# Reading a nanobody's interface with a capsid protein

The target is a capsid protein, or possibly one domain of it: MYDPDTFIPYVWQHMPPEIQRPEAVTVDGRGGVTLDTYRRLATYAFAQAEQHLNVRFGLSLPDTVEDGSTLQFALSQLVAAYVLRRFSAYQALVKDMFANAYATLDEWAKQTLLEADMIAAPAFVEEEFDARFPEL

The starting binder is a 120-residue nanobody: DVQLVESGGGLVQPGGSLRLSCAASGDVKNLLDAGWYRQAPGKQRELVATINILGGTEYADSVKGRFTISRDNAKNTVYLQMNSLRPEDTAVYYCNAVILGSRGKLGDYWGQGTLVTVSS

This is the structural model for those sequences.
């Protein structure tokens, strides 16, 4: 599974500016979460993302995540939502962040499967994809 | 790297059965789309059957009702059960798979083929 510390710069792109990065937080509180708390939340978020992908698409997370990718964005937003959920002032934003993170994760999954169909023998590219995932 | 290895080919009489296996090994995070193709001497390679990651299948008209494609994701293996074999099924059978590697990169791989001969 991923190292949570490598995600911190990307996770904080989704955060309100007043929420401090975990390296600067010594005690869990109103201003942020400690590094230990952040690592637990991130690890939980990665497990939830993989379970979601597995159940809906049969996919597993890769061992590494490419910089700038849709997957990095989705995972970072999901971690941010779990961290921010600990602060009552942001519950409406948190709800939207969860929804968008899962939608972005689904987008990555659909793109991955579509690319696989395009690489495979040509007779099955777009028509087979539509039949496998009719709501997509 | 990834290797696909077919097995289960051989000589069989018309009306007989064979089961082909295709095992993927190496850097295999997910076995995605997979299929069986065949090439008879002097002919182009043609699609036989495909199976997607969720188990959805498609078949060439010439094999529907006689052949069944299946997969075992725990073993990274794809199978082709061939029943009611006919002389026109004689070909080298190739496994093809699209595989997601550990770095999130897709690759398209082919096995070296296994010969199926249907002759009296």
């Amino acid at each position: 599974m991923y190292d949570p510390d490598t995600f911190i710069p990307y996770v904080w792109q989704h955060m309100p500016p007043e929420i401090q990065r975990p390296e600067a937080v010594t005690v869990d509180g109103r201003g942020g979460v400690t590094l230990d708390t952040y690592r637990r939340l991130a690890t939980y978020a990665f497990a939830q993302a993989e379970q979601h992908l597995n159940v809906r698409f049969g996919l597993s997370l890769p061992d590494t995540v490419e910089d700038g990718s849709t997957l990095q964005f989705a995972l970072s937003q999901l971690v941010a939502a779990y961290v921010l959920r600990r602060f009552s002032a942001y519950q409406a934003l948190v709800k939207d962040m969860f929804a968008n993170a899962y939608a972005t994760l689904d987008e990555w999954a659909k793109q991955t499967l579509l690319e696989a169909d395009m690489i495979a023998a040509p007779a099955f590219v777009e028509e087979e994809f539509d039949a496998r995932f009719p709501e997509l | 790297d990834v290797q696909l290895v077919e097995s289960g080919g051989g000589l069989v009489q018309p009306g007989g059965s064979l089961r082909l296996s295709c095992a993927a090994s190496g850097d295999v995070k997910n076995l995605l789309d997979a299929g069986w193709y065949r090439q008879a001497p002097g002919k182009q390679r043609e699609l036989v059957a495909t199976i997607n990651i969720l188990g959805g299948t498609e078949y060439a008209d010439s094999v529907k009702g006689r052949f069944t494609i299946s997969r075992d994701n725990a073993k990274n293996t794809v199978y082709l059960q061939m029943n009611s074999l006919r002389p026109e099924d004689t070909a080298v059978y190739y496994c093809n798979a699209v595989i997601l590697g550990s770095r999130g990169k897709l690759g398209d791989y082919w096995g070296q083929g296994t010969l199926v001969t249907v002759s009296s």

The site combines a target loop, running from G58 through D63 and T64 to E66, with a helical face from W108 to A120. That face mixes nonpolar residues such as A116, I119 and A120 with the acids E115 and D117. The nanobody approaches with its three binding loops, CDR1, CDR2 and CDR3. Numbering is sequential along each chain and follows no antibody scheme.

All structures and binding changes here are computed predictions, not measurements. Each variant is built on, and compared with, the best design so far, called the reference.

## The helical face and its neighbours

Which better describes the V98Y variant: a stronger predicted binder than the reference, or a weaker one?

Result: A weaker one. Binder V98, in CDR3, rests against target A116, I119 and A120, a nonpolar patch well matched to a compact side chain. With tyrosine, the complex cannot be modelled reliably, perhaps because the ring needs more room than the helix leaves. The starting design remains the reference.

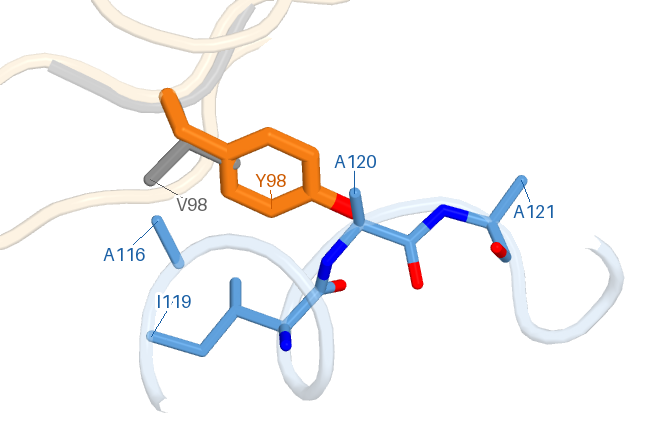
V98Y overlaid on the reference pose near target A116, I119 and A120, with the old side chain in gray, the new one in orange and target residues in blue. Each close-up shows one of several predicted models, with close polar atoms joined by dashes; the discussion ignores those that don't recur across predictions.

What is the predicted binding outcome of N30D?

Result: A reduction. Binder N30, in CDR1, hydrogen bonds to the backbone of target G58 and S60 and lies against L59. Aspartate has nearly the same shape, but its side chain is charged and cannot donate a hydrogen bond. That loss is a plausible cause, although the variant's placement is too uncertain to check.

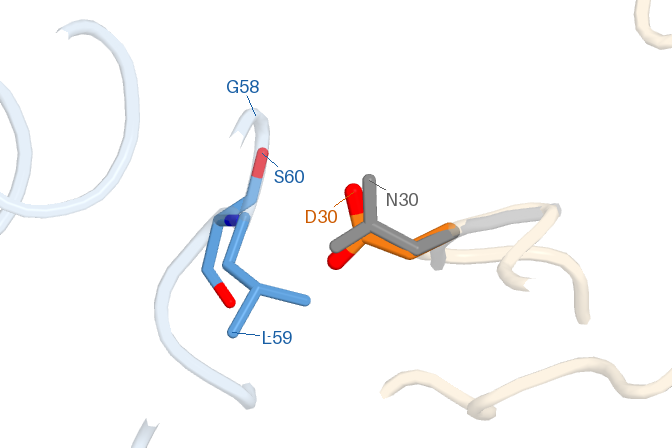
N30D laid onto the reference pose beside target G58, L59 and S60.

Does L54I improve predicted recognition of the target?

Result: No, recognition worsens. Binder L54, in CDR2, touches target F133. Isoleucine is just as hydrophobic but branches closer to the backbone, and no dependable pose emerges with it. Shape may therefore matter here as well as greasiness.

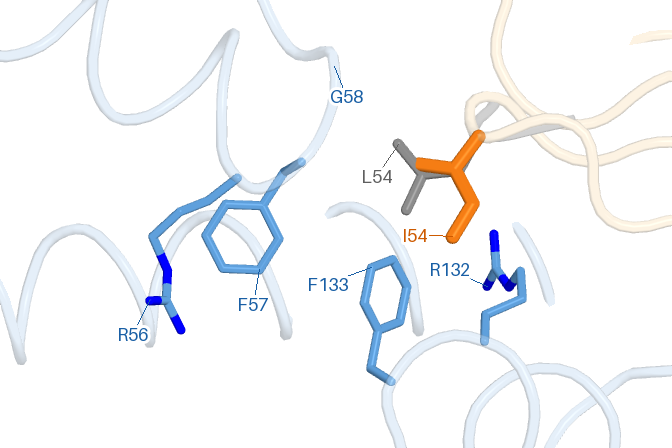
L54I superimposed on the reference pose near target F57, R132 and F133.

Is the L106D variant expected to bind more strongly than the reference, or more weakly?

Result: More weakly. Binder L106, in CDR3, lies across target E115, A116 and I119. The aspartate's contacts are unresolved, but it would remove nonpolar surface and bring a negative charge close to target E115. Either could account for the decline.

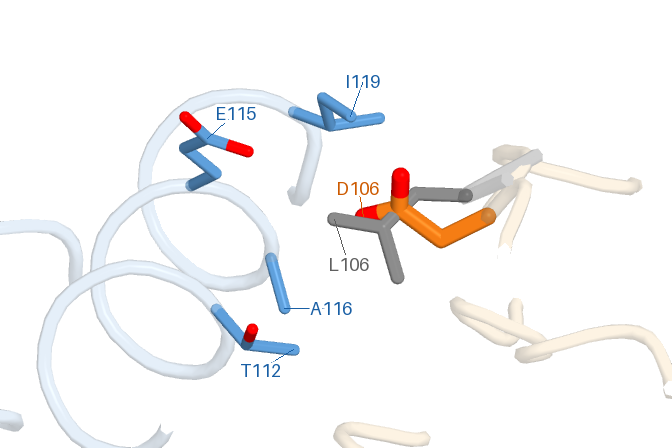
L106D placed on the reference pose by target E115, A116 and I119.

## Around target P62 and F133

What does K29R do to predicted binding?

Result: It reduces it. Binder K29, in CDR1, leans on target P62 and forms a salt bridge with D63. Arginine keeps the positive charge, yet the modelled complex becomes uncertain. Its broader, flatter tip may suit this loop less well than lysine's small amine.

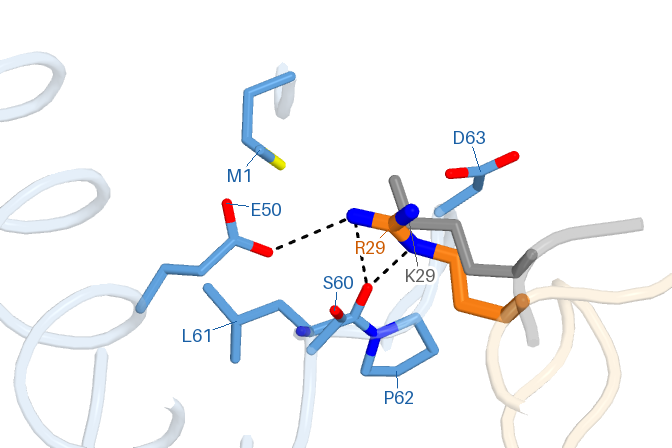
K29R with target E50, P62 and D63 among the surrounding residues.

Does L54Y give better recognition in the model?

Result: No, recognition declines. An aromatic ring could in principle stack on target F133, the partner of binder L54, but there is no trustworthy pose to support that. Since isoleucine and tyrosine both fall short, leucine's particular shape seems to be preferred in this design.

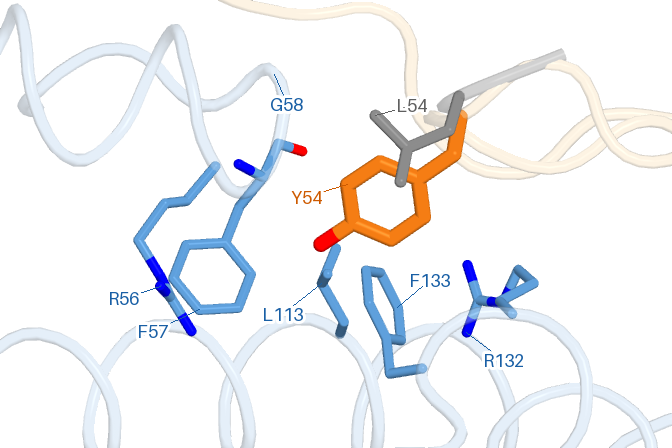
L54Y overlaid on the reference pose near target F57, L113 and F133.

Which describes G104E: a stronger predicted binder, or a weaker one?

Result: A weaker one. Binder G104, in CDR3, only grazes target P62. Glycine takes little space and allows backbone turns that other residues resist, and glutamate could be giving up either advantage. The variant has no reliable placement to tell these apart.

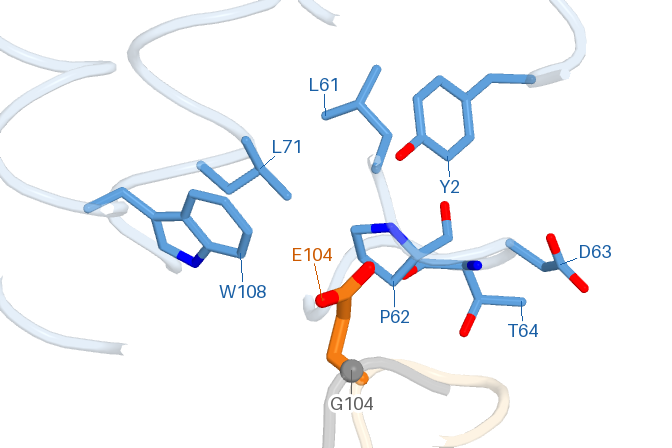
G104E set onto the reference pose near target P62, D63, T64 and W108.

What is the computed binding outcome of V28I?

Result: An improvement. Neither valine nor isoleucine at this CDR1 position keeps a steady contact with the target. Elsewhere, binder D33 gains contact with target A116, while binder framework residue Y37 loses its packing against target A121. These changes do not clearly explain the gain, which may come indirectly from how CDR1 is held. V28I is carried forward in the new reference.

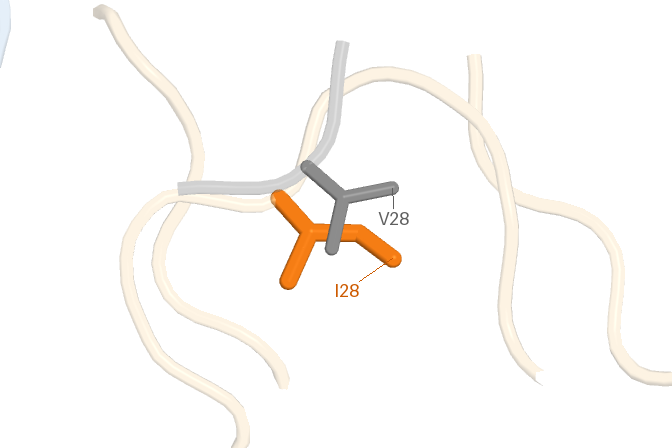
V28I in close-up, with no target residue near enough to be drawn.

## Along CDR3 and opposite target D117

Does G104D confer better predicted recognition?

Result: No, recognition worsens sharply. Binder G104 still just brushes target P62, and aspartate leaves the model without a convincing complex. Both acids have now lost out here, which could reflect their charge on an already acidic site or simply the loss of glycine.

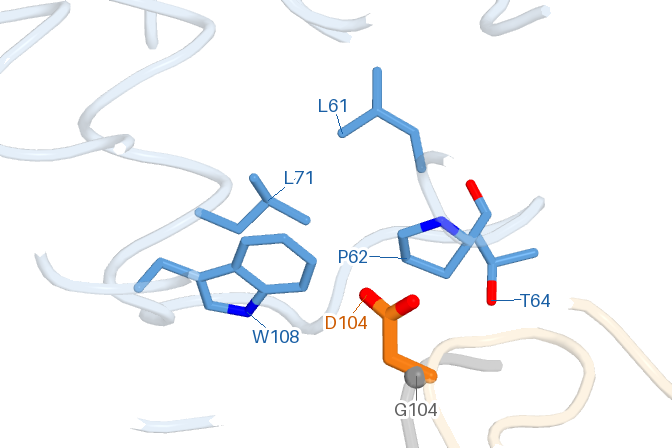
G104D overlaid on the reference pose near target P62, T64 and W108.

Is D33E a stronger predicted binder than the reference, or a weaker one?

Result: Neither; it is expected to bind about equally well. Binder D33, in CDR1, touches target A116 and A120 and hydrogen bonds to the backbone of D117, while sitting near that residue's negative charge. With glutamate the pose shifts, and those contacts give way to a salt bridge with target R132. The like charges stay close, so the exchange may leave a repulsion unrelieved. The reference keeps D33.

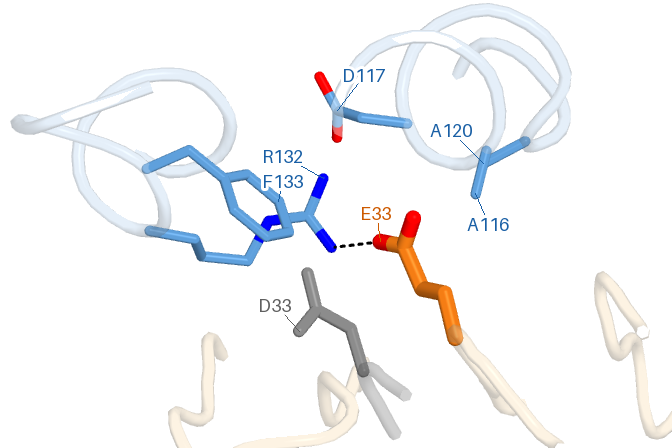
D33E with target A116, D117, A120 and R132.

How does predicted binding respond to N96W?

Result: With a large reduction. Binder N96, at the base of CDR3, has no persistent target contact, and the tryptophan variant cannot be placed with confidence. Contacts do not explain this result, though such a large ring might disturb the way the loop sits.

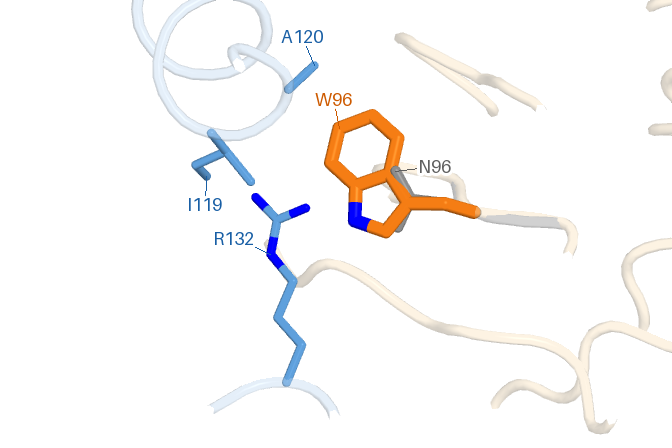
N96W laid onto the reference pose with target I119, A120 and R132.

Does S102L improve modelled recognition?

Result: No, it becomes much worse. Binder S102, in CDR3, nestles against target D63 and makes backbone-to-backbone hydrogen bonds with D63 and T64. Leucine has the same backbone atoms, but its bulk may prevent the close approach those bonds require. No credible pose is available to confirm this.

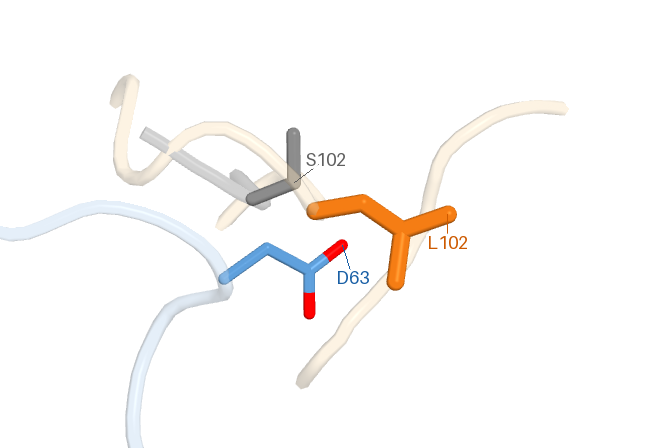
S102L superimposed on the reference pose beside target D63.

Which better describes D108R: stronger predicted binding, or weaker?

Result: Much weaker. Binder D108, near the end of CDR3, contacts target I119. A positive charge might seem attractive for an acidic site, but the immediate partner here is nonpolar. Arginine yields no well-defined complex, possibly because its length or reversed charge unsettles the loop.

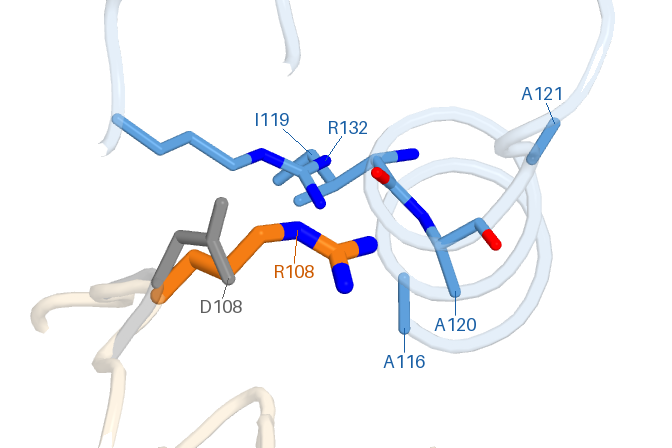
D108R placed on the reference pose near target I119, A120 and A121.

What is the predicted binding outcome of D33I?

Result: A large improvement. Binder I33 keeps the contacts with target A116 and A120 and trades the backbone hydrogen bond for packing against D117. The pairing of negative charges disappears, the pose shifts, and binder L100 now meets target W108. Glutamate kept the charge and brought no gain, so relief of repulsion, together with a better nonpolar fit, is a reasonable explanation. D33I joins V28I in the reference.

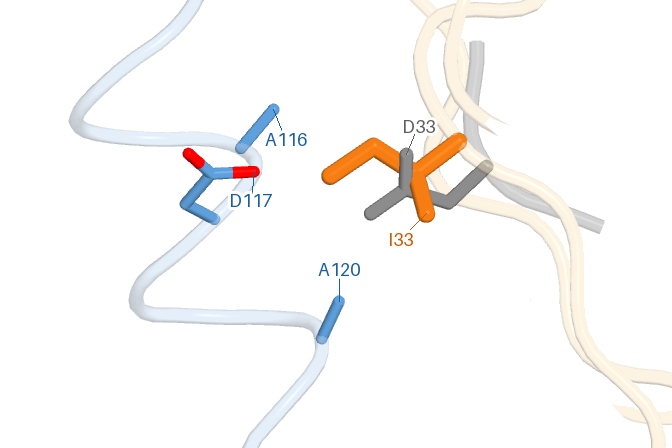
D33I against target A116, D117 and A120.

## From the target loop back to the helix

On this reference, does K29R improve predicted recognition?

Result: No, recognition worsens again. Binder K29 now lies against target L61 and P62 while pairing with D63. Arginine retains that salt bridge, adds one to target E50 and hydrogen bonds to the L61 backbone, but loses the packing. Its decline in both backgrounds suggests that lysine's fit along the loop is worth more than extra polar links.

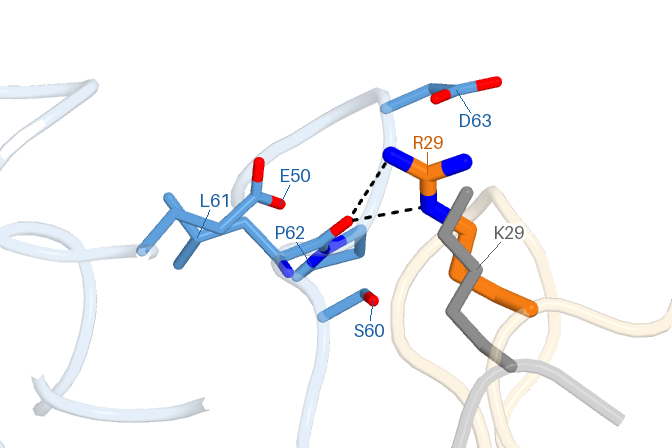
K29R beside target E50, L61, P62 and D63.

Is G104R expected to be a stronger binder than the reference, or a weaker one?

Result: A far weaker one. Where binder G104 skims target P62, arginine reaches out to hydrogen bond with T112 and form a salt bridge with E115. However, binder K29 loses target L61, binder I33 loses target A120, and binder Y37 moves from the target's A120 backbone to A121 and P122. Making room for arginine appears to disturb the wider interface. Both charge signs have fared badly, pointing to glycine's size or flexibility as the useful property.

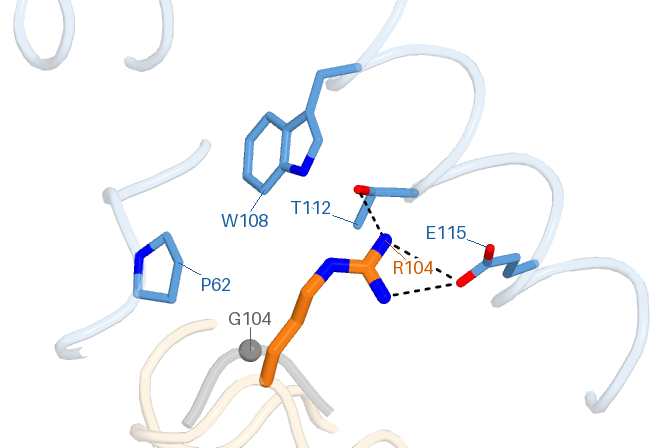
G104R with target P62, W108, T112 and E115.

What happens to computed binding with V98M?

Result: A large reduction. Methionine keeps binder V98's contacts with target A116 and I119 but loses A120. The pose shifts, parting binder K29 from target L61 and binder L106 from target I119, and breaking the salt bridge between binder K105 and target E66. As with tyrosine, a longer side chain seems hard to accommodate, and valine stays.

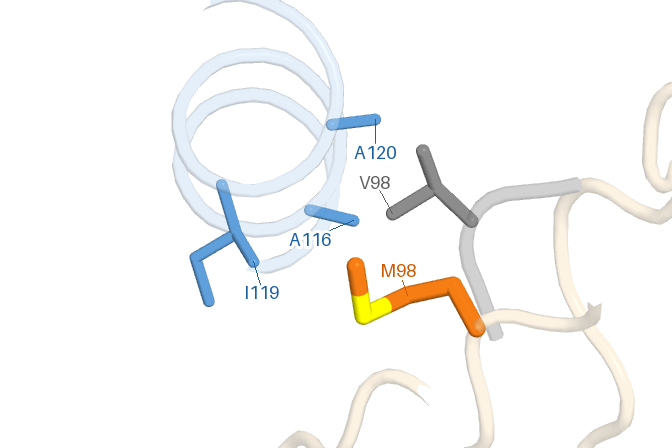
V98M facing target A116, I119 and A120.

Does N52R confer improved recognition in the prediction?

Result: Yes, recognition improves. Binder N52, in CDR2, touches target R132 in the starting design but has no steady partner in the current reference. Arginine forms a salt bridge with target D117, with no accompanying loss of contacts. It probably helps by complementing an acid from a position that is otherwise idle. N52R is kept.

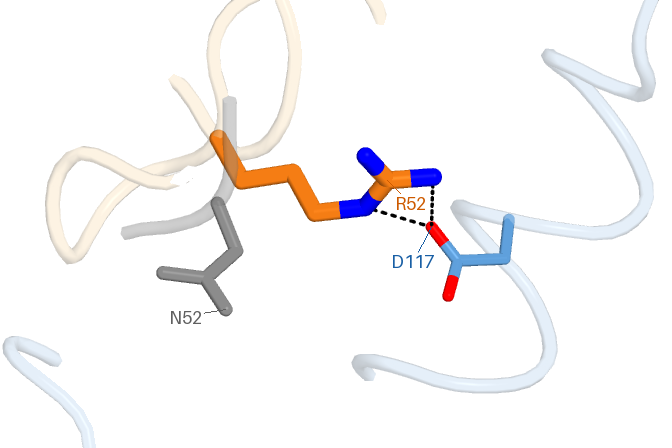
N52R next to target D117.

## The interface as a whole

The best design carries V28I, D33I and N52R. Its interface is modelled with confidence, and it is predicted to bind far better than the starting nanobody.

Its sequence is: DVQLVESGGGLVQPGGSLRLSCAASGDIKNLLIAGWYRQAPGKQRELVATIRILGGTEYADSVKGRFTISRDNAKNTVYLQMNSLRPEDTAVYYCNAVILGSRGKLGDYWGQGTLVTVSS

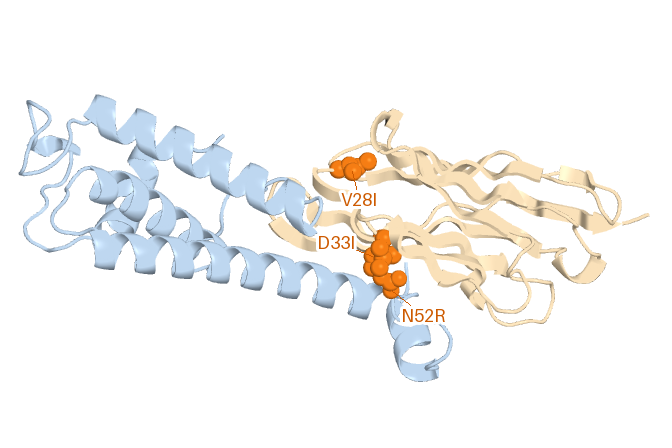
The whole final complex, with the target in pale blue, the binder in pale orange and the side chains changed by V28I, D33I and N52R as orange spheres.

On the target's helical face, the predictions favor closely fitting nonpolar side chains. Binder L32, I33 and V98 cover the patch formed by target A116, I119 and A120. Binder L100 meets target W108 and T112, while binder L106 and D108 rest on target I119. Near target D117, the preferred arrangement is an uncharged isoleucine at binder position 33 and a positive arginine at 52.

Along the target loop, they favor keeping lysine at binder position 29 for packing and the salt bridge to target D63, asparagine at 30 for hydrogen bonding to the backbone, and the small S102 and G104 in CDR3. Binder K105 supplies a positive partner for target E66. Leucine is the best of the residues tried at binder position 54, where it ends up against target F57, and isoleucine at 28 helps without steady contact.

The predictions disfavor larger side chains at binder positions 96, 98, 102 and 104, acids at 30, 33 and 106, and arginine at 29 or 108. A new salt bridge appears to help against this target only when the surrounding packing survives.